Engineer: A histidine on one of the target's loops lies against the binder's sheet. The target is a putative site-specific tyrosine recombinase from a viral metagenome: MKKKLPEILTEDELRLLLSRAYNPSHKMQLMLMYYCGLRVSEMLAVKVEDIDFKNEVIKVVSGKGGKDRLVPIPRPLLADLKDYVSLYALDGRLFHTKARNIQNVIRRIGSQLGKRMHPHMLRHSYATHVLEKTNNIILVKDLLGHSDVRTTQIYTHLTTKAKKAGISEVWR

Our starting minibinder has 81 residues: MSEEDFTIIKAYMDSDSGIIEVYLKTENGDKYIALLIKDDDEDVYGLVMQKISENPGDGEEVSRSTQDELFDFLLKKLIKK

The predicted pose of the binder on its target:
């Protein structure tokens, strides 16, 4: 049969999902996946050293041999991320659980809300919301890490600046 | 929904990002860029797409029916039947 595009989370559904994540670690994992468009594996690999609070970016390290990328930290995440790091990331790692843990959390909260939820929906919702607000699919592509080789710091610096400008349009 | 015929002009597949970037056209000459989004090892895909126009930033909203049709087409053509 024909496959239909899975639903994304509305802004209200995202707010409810975050409000039902009472464990601070789970809440931060959800926020990183949504506000930075990270895959579960990328989110779990974030280290404190990858976060640049001054420039408001996270270095996302590729787990599959690809290129690292810089992703802006949107305003709704920034203060919470700073607090989380100061309280819970004493060994330089943000998270210590396996992917199945957050997958089960998302599924359980989805059941409470009457909606089948999966971690993919967070990254898909991120991509959709950024596209809706910026009308710039090239920006979305770059934020998700679908950029091939970039060879110069000058080029990478300009791309990061454009990403930050675009993300500021999505969240103020 | 109308059964529009899509033709893939080109596609760029990057397993590192989990993104398949696809350029398509329809029989009436409309052109689209689509990102088929896959996370980790899950067999679940998302899609975002934009109609390509002469004026960047003037993209038209794509109806949900068109998105569903393209999603089904891309899964069958590029992923697995």
């Amino acid at each position: 049969m024909k496959k239909k595009l899975p639903e994304i989370l509305t802004e209200d559904e995202l707010r409810l999902l975050l409000s039902r994540a009472y464990n601070p670690s789970h809440k931060m994992q959800l926020m990183l996946m949504y506000y930075c468009g990270l895959r579960v594996s990328e989110m779990l690999a974030v280290k404190v050293e990858d976060i640049d609070f001054k420039n408001e970016v996270i270095k996302v390290v590729s787990g599959k041999g690809g290129k690292d990328r810089l992703v802006p930290i949107p305003r709704p995440l920034l203060a919470d991320l700073k607090d989380y790091v100061s309280l819970y990331a004493l060994d330089g790692r943000l998270f210590h659980t396996k992917a199945r843990n957050i997958q089960n959390v998302i599924r359980r909260i989805g059941s409470q809300l009457g909606k089948r939820m999966h971690p993919h929906m967070l990254r898909h919702s991120y991509a959709t919301h950024v596209l809706e607000k910026t009308n710039n699919i090239i920006l979305v592509k770059d934020l998700l890490g679908h950029s091939d080789v970039r060879t110069t710091q000058i080029y990478t610096h300009l791309t990061t600046k454009a990403k930050k400008a675009g993300i500021s349009e999505v969240w103020r | 929904m109308s059964e529009e015929d899509f033709t893939i002009i080109k596609a760029y597949m990057d397993s590192d990002s989990g993104i398949i970037e696809v350029y398509l056209k329809t029989e009436n000459g409309d052109k689209y860029i689509a990102l088929l989004i896959k996370d980790d090892d899950e067999d679940v895909y998302g899609l975002v797409m934009q109609k390509i126009s002469e004026n960047p930033g003037d993209g038209e909203e794509v109806s949900r029916s068109t998105q569903d049709e393209l999603f089904d087409f891309l899964l069958k053509k590029l992923i697995k039947k």

Analyst: That is target His146. Every structure and outcome here, whether gain, loss or tie, is computed rather than measured.

Engineer: Binder Ile19 touches target Leu144 and His146, Val44 touches His120, and Leu47 touches Leu5 and bonds to His124 through its backbone. How is binding affected by I19V, V44I and L47A?

Analyst: Positively, in the prediction, so this becomes the baseline. Val19 keeps its partners, Ile44 has none, and Ala47 retains only the backbone bond. Binder Ile37 gains target Arg123 and His124, so smaller neighbors may let the sheet settle closer.

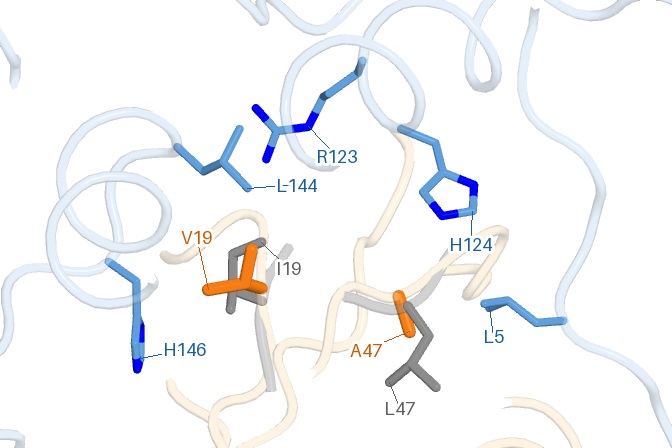
I19V and L47A are shown near target Leu5, His124, Leu144 and His146, with old side chains gray, new ones orange and the target blue. Dashes in these pictures mark polar contacts in a single prediction; only those that persist from model to model count as bonds in the text.

Engineer: Binder Asp40 hydrogen-bonds to target Val40 and Ser41, while Gly57 and Asp58 lack steady contacts. How does D40E, G57S and D58E fare?

Analyst: About equally in the model, so the baseline stays. Glu40 keeps the charge and the Ser41 bonds, though not the Val40 bond. The others remain unengaged.

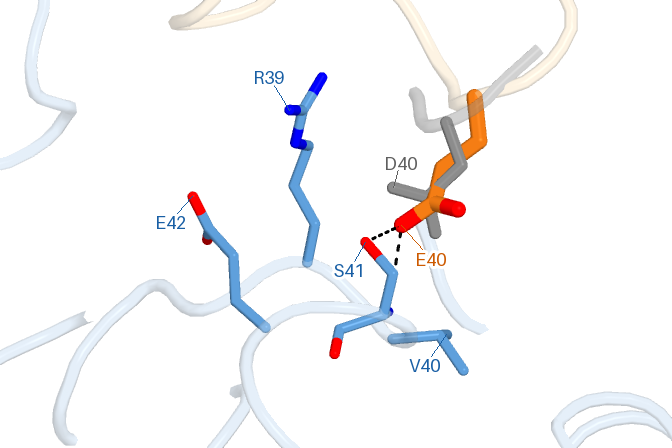
D40E is shown beside target Val40 and Ser41.

Engineer: Binder Asp39 grazes target Arg39 and His120. Arg64 and Asp68 bond to target Leu5's backbone, and Asp68 also touches Lys4. With D39S, R64K and D68E, does the hold differ?

Analyst: Yes, it is predicted to loosen. Ser39 meets His120, but Lys64 disengages and Glu68 loses Lys4. The binder's helix probably grips the target's N-terminal tail less well.

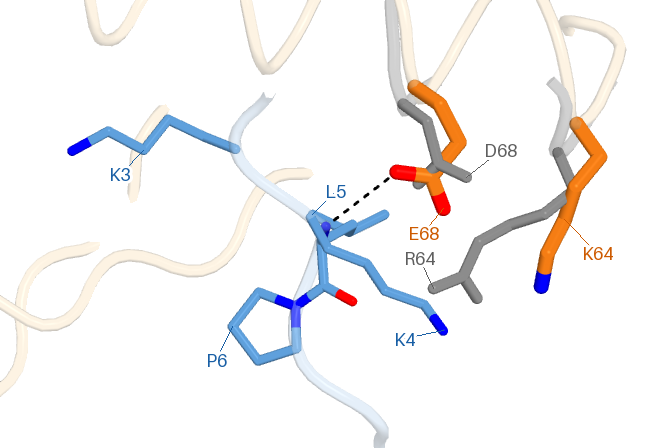
D68E and R64K are shown beside target Lys4 and Leu5.

Engineer: Binder Asp72 touches target Lys2 and bonds to Lys3's backbone. If we change it along with Asp39 and Arg64, using D39Y, R64N and D72L, should we expect improvement?

Analyst: No, expect a large decline, with no reliable pose. Leucine cannot replace that side-chain bond, asparagine may not reach Leu5, and tyrosine may crowd the site.

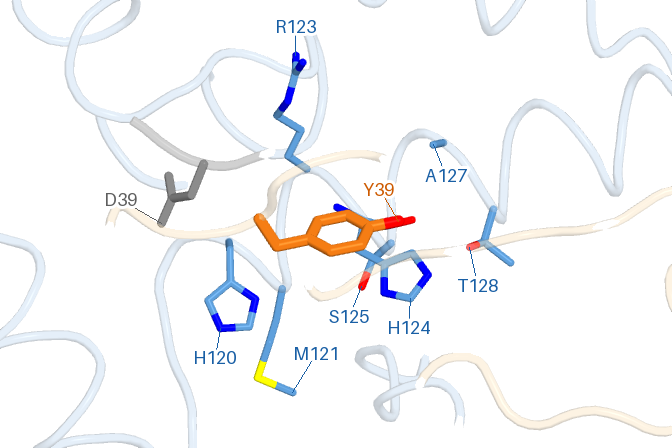
D39Y is overlaid on the earlier pose near target His120, Arg123 and His124.

Engineer: Binder Val19 rests on target Leu144 and His146, and Phe71 lies along Lys3 through Pro6. What do V19T and F71D do to binding?

Analyst: The predicted effect is strongly negative, and the placement becomes uncertain. Both put polar groups at nonpolar contacts, so either could be responsible.

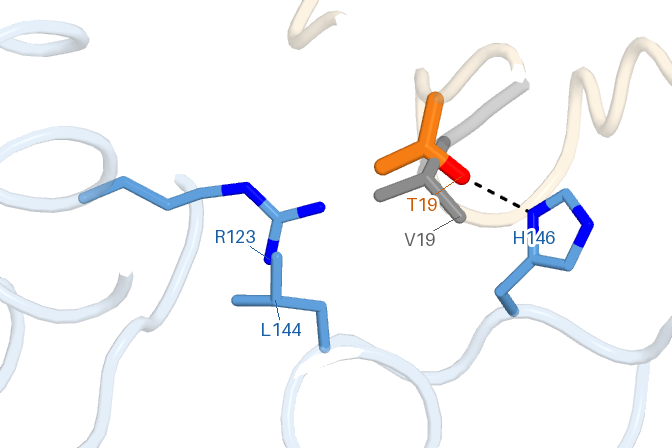
V19T is shown beside target Leu144 and His146.

Engineer: Binder Glu21 forms a salt bridge with target Lys141 and a hydrogen bond with His146. Ala47 has its backbone bond to His124, and Lys76 is free. How does E21Q, A47V and K76F compare?

Analyst: Far worse, by prediction. Val47 reaches Leu5 and Phe76 finds no partner. Neutral Gln21 stays in place but loses both bridge and bond, which plausibly contributes.

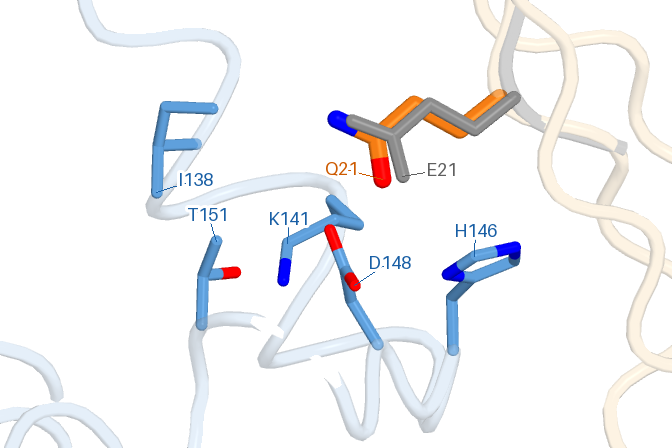
E21Q is shown near target Lys141 and His146.

Engineer: Binder Ile33 touches target Ile137, Gly46 skims Leu5, Pro6 and His124, and Leu75 touches Lys3. Does swapping in I33N, G46F and L75M alter the hold?

Analyst: Not really, in the model, so we keep the baseline. Asn33 and Met75 retain their partners, and Phe46 lies against Pro6, Arg123 and His124. The pose shifts and binder Val19 leaves Leu144, so gains may offset losses.

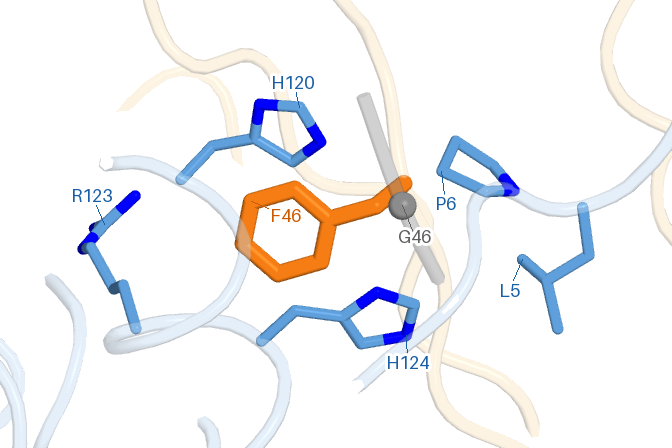
G46F is shown near target Pro6, Arg123 and His124.

Engineer: Binder Ile37 sits against target Arg123, His124 and Leu144, Lys38 brushes Arg39 and Arg123, and Phe71 covers the tail. Should I37N, K38Y and F71T help?

Analyst: No, a steep drop is expected, and no dependable pose emerges. Replacing isoleucine and phenylalanine with polar residues probably strips packing from both sheet and helix.

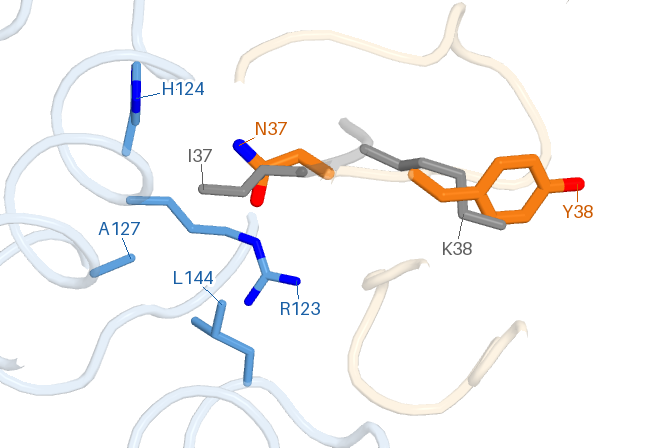
I37N and K38Y are overlaid on the earlier pose near target Arg123, His124 and Leu144.

Engineer: Binder Glu21 pairs with target Lys141, Ile33 touches Ile137, and Val48 meets Ala127, Thr128 and Ile137. How does binding respond to E21K, I33V and V48A?

Analyst: Very negatively in the prediction, which settles on no clear pose. Lys21 would face another positive charge, and the smaller side chains may leave gaps around Ile137.

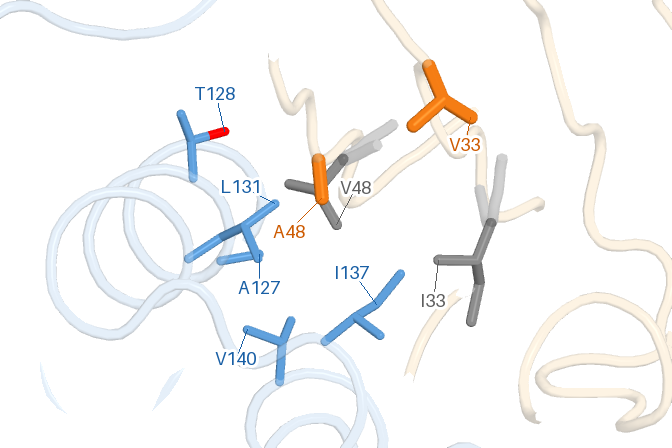
V48A and I33V are shown near target Ala127, Thr128 and Ile137.

Engineer: Binder Lys10 has no steady partner, Ala47 bonds to target His124, and Asp68 holds Lys4 and Leu5. How does K10Q, A47L and D68E fare?

Analyst: It is predicted to fare worse. Gln10 stays free and Leu47 regains Leu5, but Glu68 and binder Arg64 lose their bonds to Leu5's backbone. Extra bulk may disturb the tail.

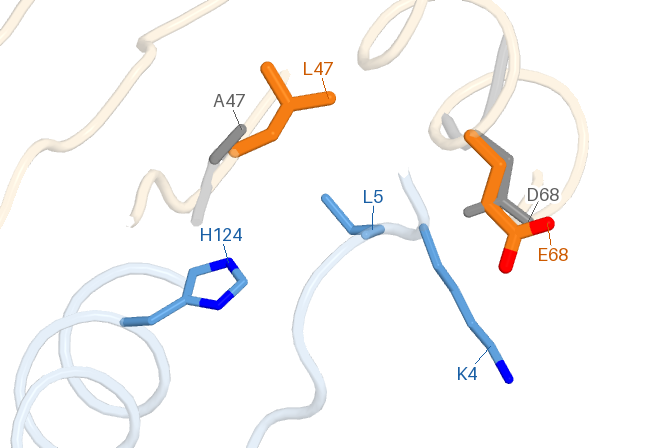
A47L and D68E are shown near target Lys4, Leu5 and His124.

Engineer: Binder Asp16 touches target Gly66, Ser17 hydrogen-bonds to His146, and Ile37 contacts Arg123, His124 and Leu144. Is the hold any different with D16Q, S17D and I37V?

Analyst: Yes, the modelled hold is much weaker, without a trustworthy pose. Moving the charge may upset this loop, or valine may underfill the space by Leu144.

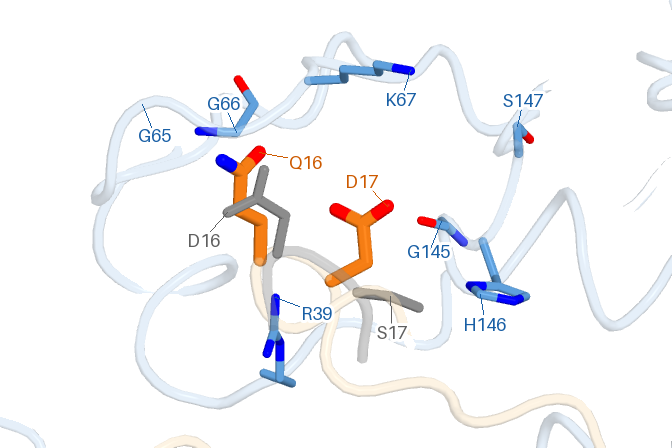
S17D and D16Q are overlaid on the earlier pose near target Gly66 and His146.

Engineer: Binder Met49 grazes target Leu131 and Ile137, Gln50 hydrogen-bonds to Asn135, and Asp72 holds Lys2 and Lys3. Would M49V, Q50S and D72E be an improvement?

Analyst: No, expect a large decline. Val49 still only grazes, Ser50 touches Ile137 but loses Asn135, and Glu72 leaves the tail. Side-chain length seems to matter for these bonds.

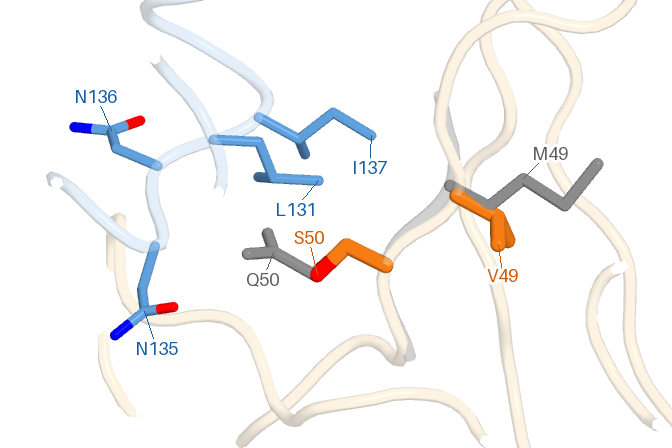
Q50S and M49V are shown near target Leu131, Asn135 and Ile137.

Engineer: Binder Ala47 bonds to target His124, Asp72 contacts Lys2 and Lys3, and Leu75 touches Lys3. How is binding affected by A47E, D72E and L75F?

Analyst: It falls sharply in the prediction, leaving the pose unresolved. Glu47 may bury a charge near Leu5, and the longer Glu72 is again a suspect.

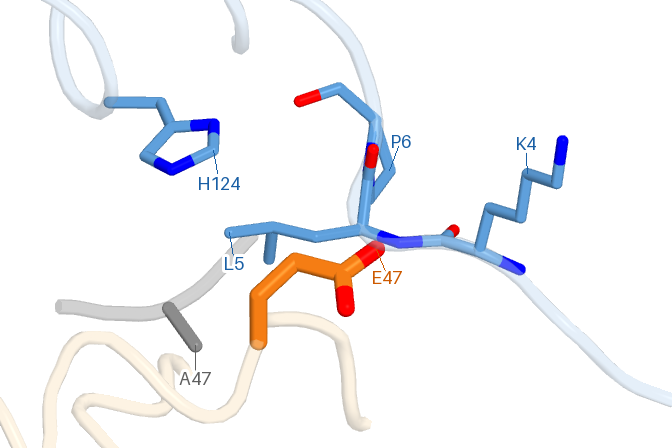
A47E is overlaid on the earlier pose near target Leu5 and His124.

Engineer: Binder Val19 touches target Leu144 and His146, and Ile33 touches Ile137. How does V19A with I33V compare?

Analyst: The model puts it far below the baseline. Val33 keeps Ile137, but Ala19 loses Leu144. Binder Glu21 also loses His146, and Leu35 loses Ile137, suggesting that this much trimming unsettles the sheet's fit.

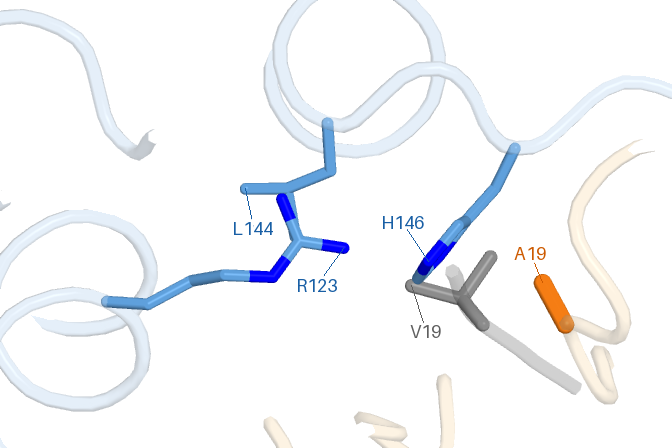
V19A is shown beside target Leu144 and His146.

Engineer: Binder Asp41 has no steady contact, and Gly46 skims target Leu5, Pro6 and His124. Do D41Y and G46S change the hold?

Analyst: Yes, it is predicted to hold better, and this becomes the baseline. Tyr41 lies against target Val40, Ser41 and Ala99. Ser46 touches Pro6 and hydrogen-bonds to His120 and His124. The added ring and hydroxyl may both help, but their shares are unknown.

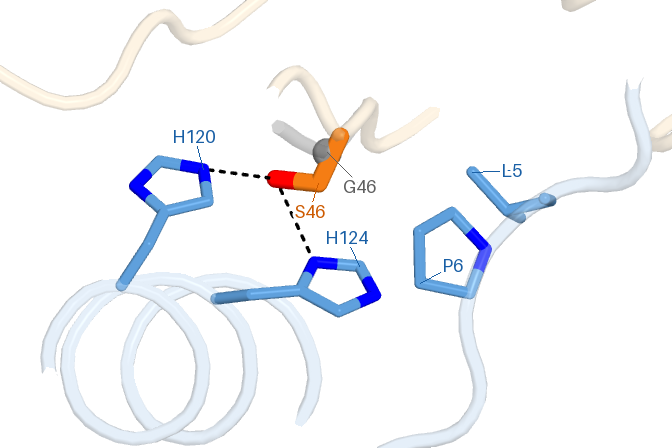
G46S is shown near target Pro6, His120 and His124.

Engineer: Neither binder Gly57 nor Lys76 touches the target steadily. Should we expect improvement from G57S and K76E?

Analyst: No, expect no meaningful change, so the baseline stands. Ser57 just brushes target Asn135 and Glu76 remains free, consistent with their peripheral positions.

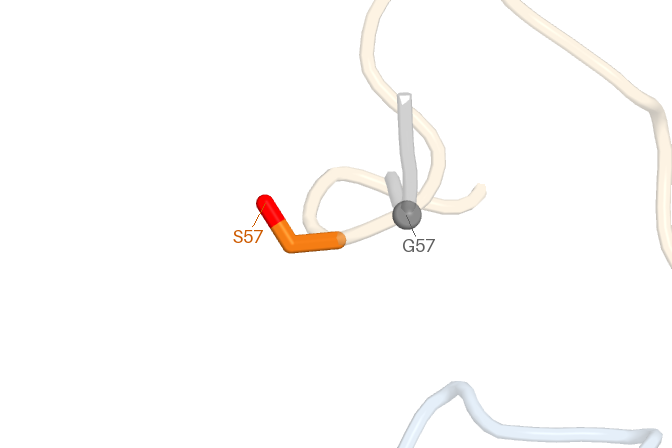
G57S is shown with no target residue close enough to draw.

Engineer: Which design comes out best?

Analyst: The one carrying I19V, D41Y, V44I, G46S and L47A, predicted to be far better than the start, with a confidently modelled interface: MSEEDFTIIKAYMDSDSGVIEVYLKTENGDKYIALLIKDDYEDIYSAVMQKISENPGDGEEVSRSTQDELFDFLLKKLIKK

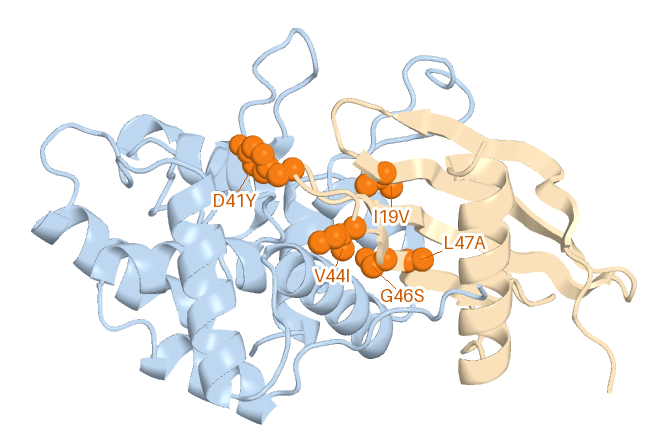
The final complex has the target in pale blue and the binder in pale orange, with changed side chains as orange spheres.

Engineer: So what does this target want?

Analyst: The predictions favor a hydrophobic sheet face, with binder Val19 and Ile37 on target Leu144, and Ile33, Leu35 and Val48 around Ile137. At its edges, they favor an acidic Glu21 for Lys141 and His146, and Gln50's long amide for Asn135. The target's tail suits aromatic Phe71 flanked by the short acids Asp68 and Asp72, with Arg64 nearby. Aromatic Tyr41, small polar Ser46 and compact Ala47 complete the preferred set.

They disfavor polar replacements at binder positions 19, 37 and 71, alanine at 19 or 48, losing the charge at 21, and lengthening the helix's acids. Because the changes come in groups, each preference for a single position is an inference.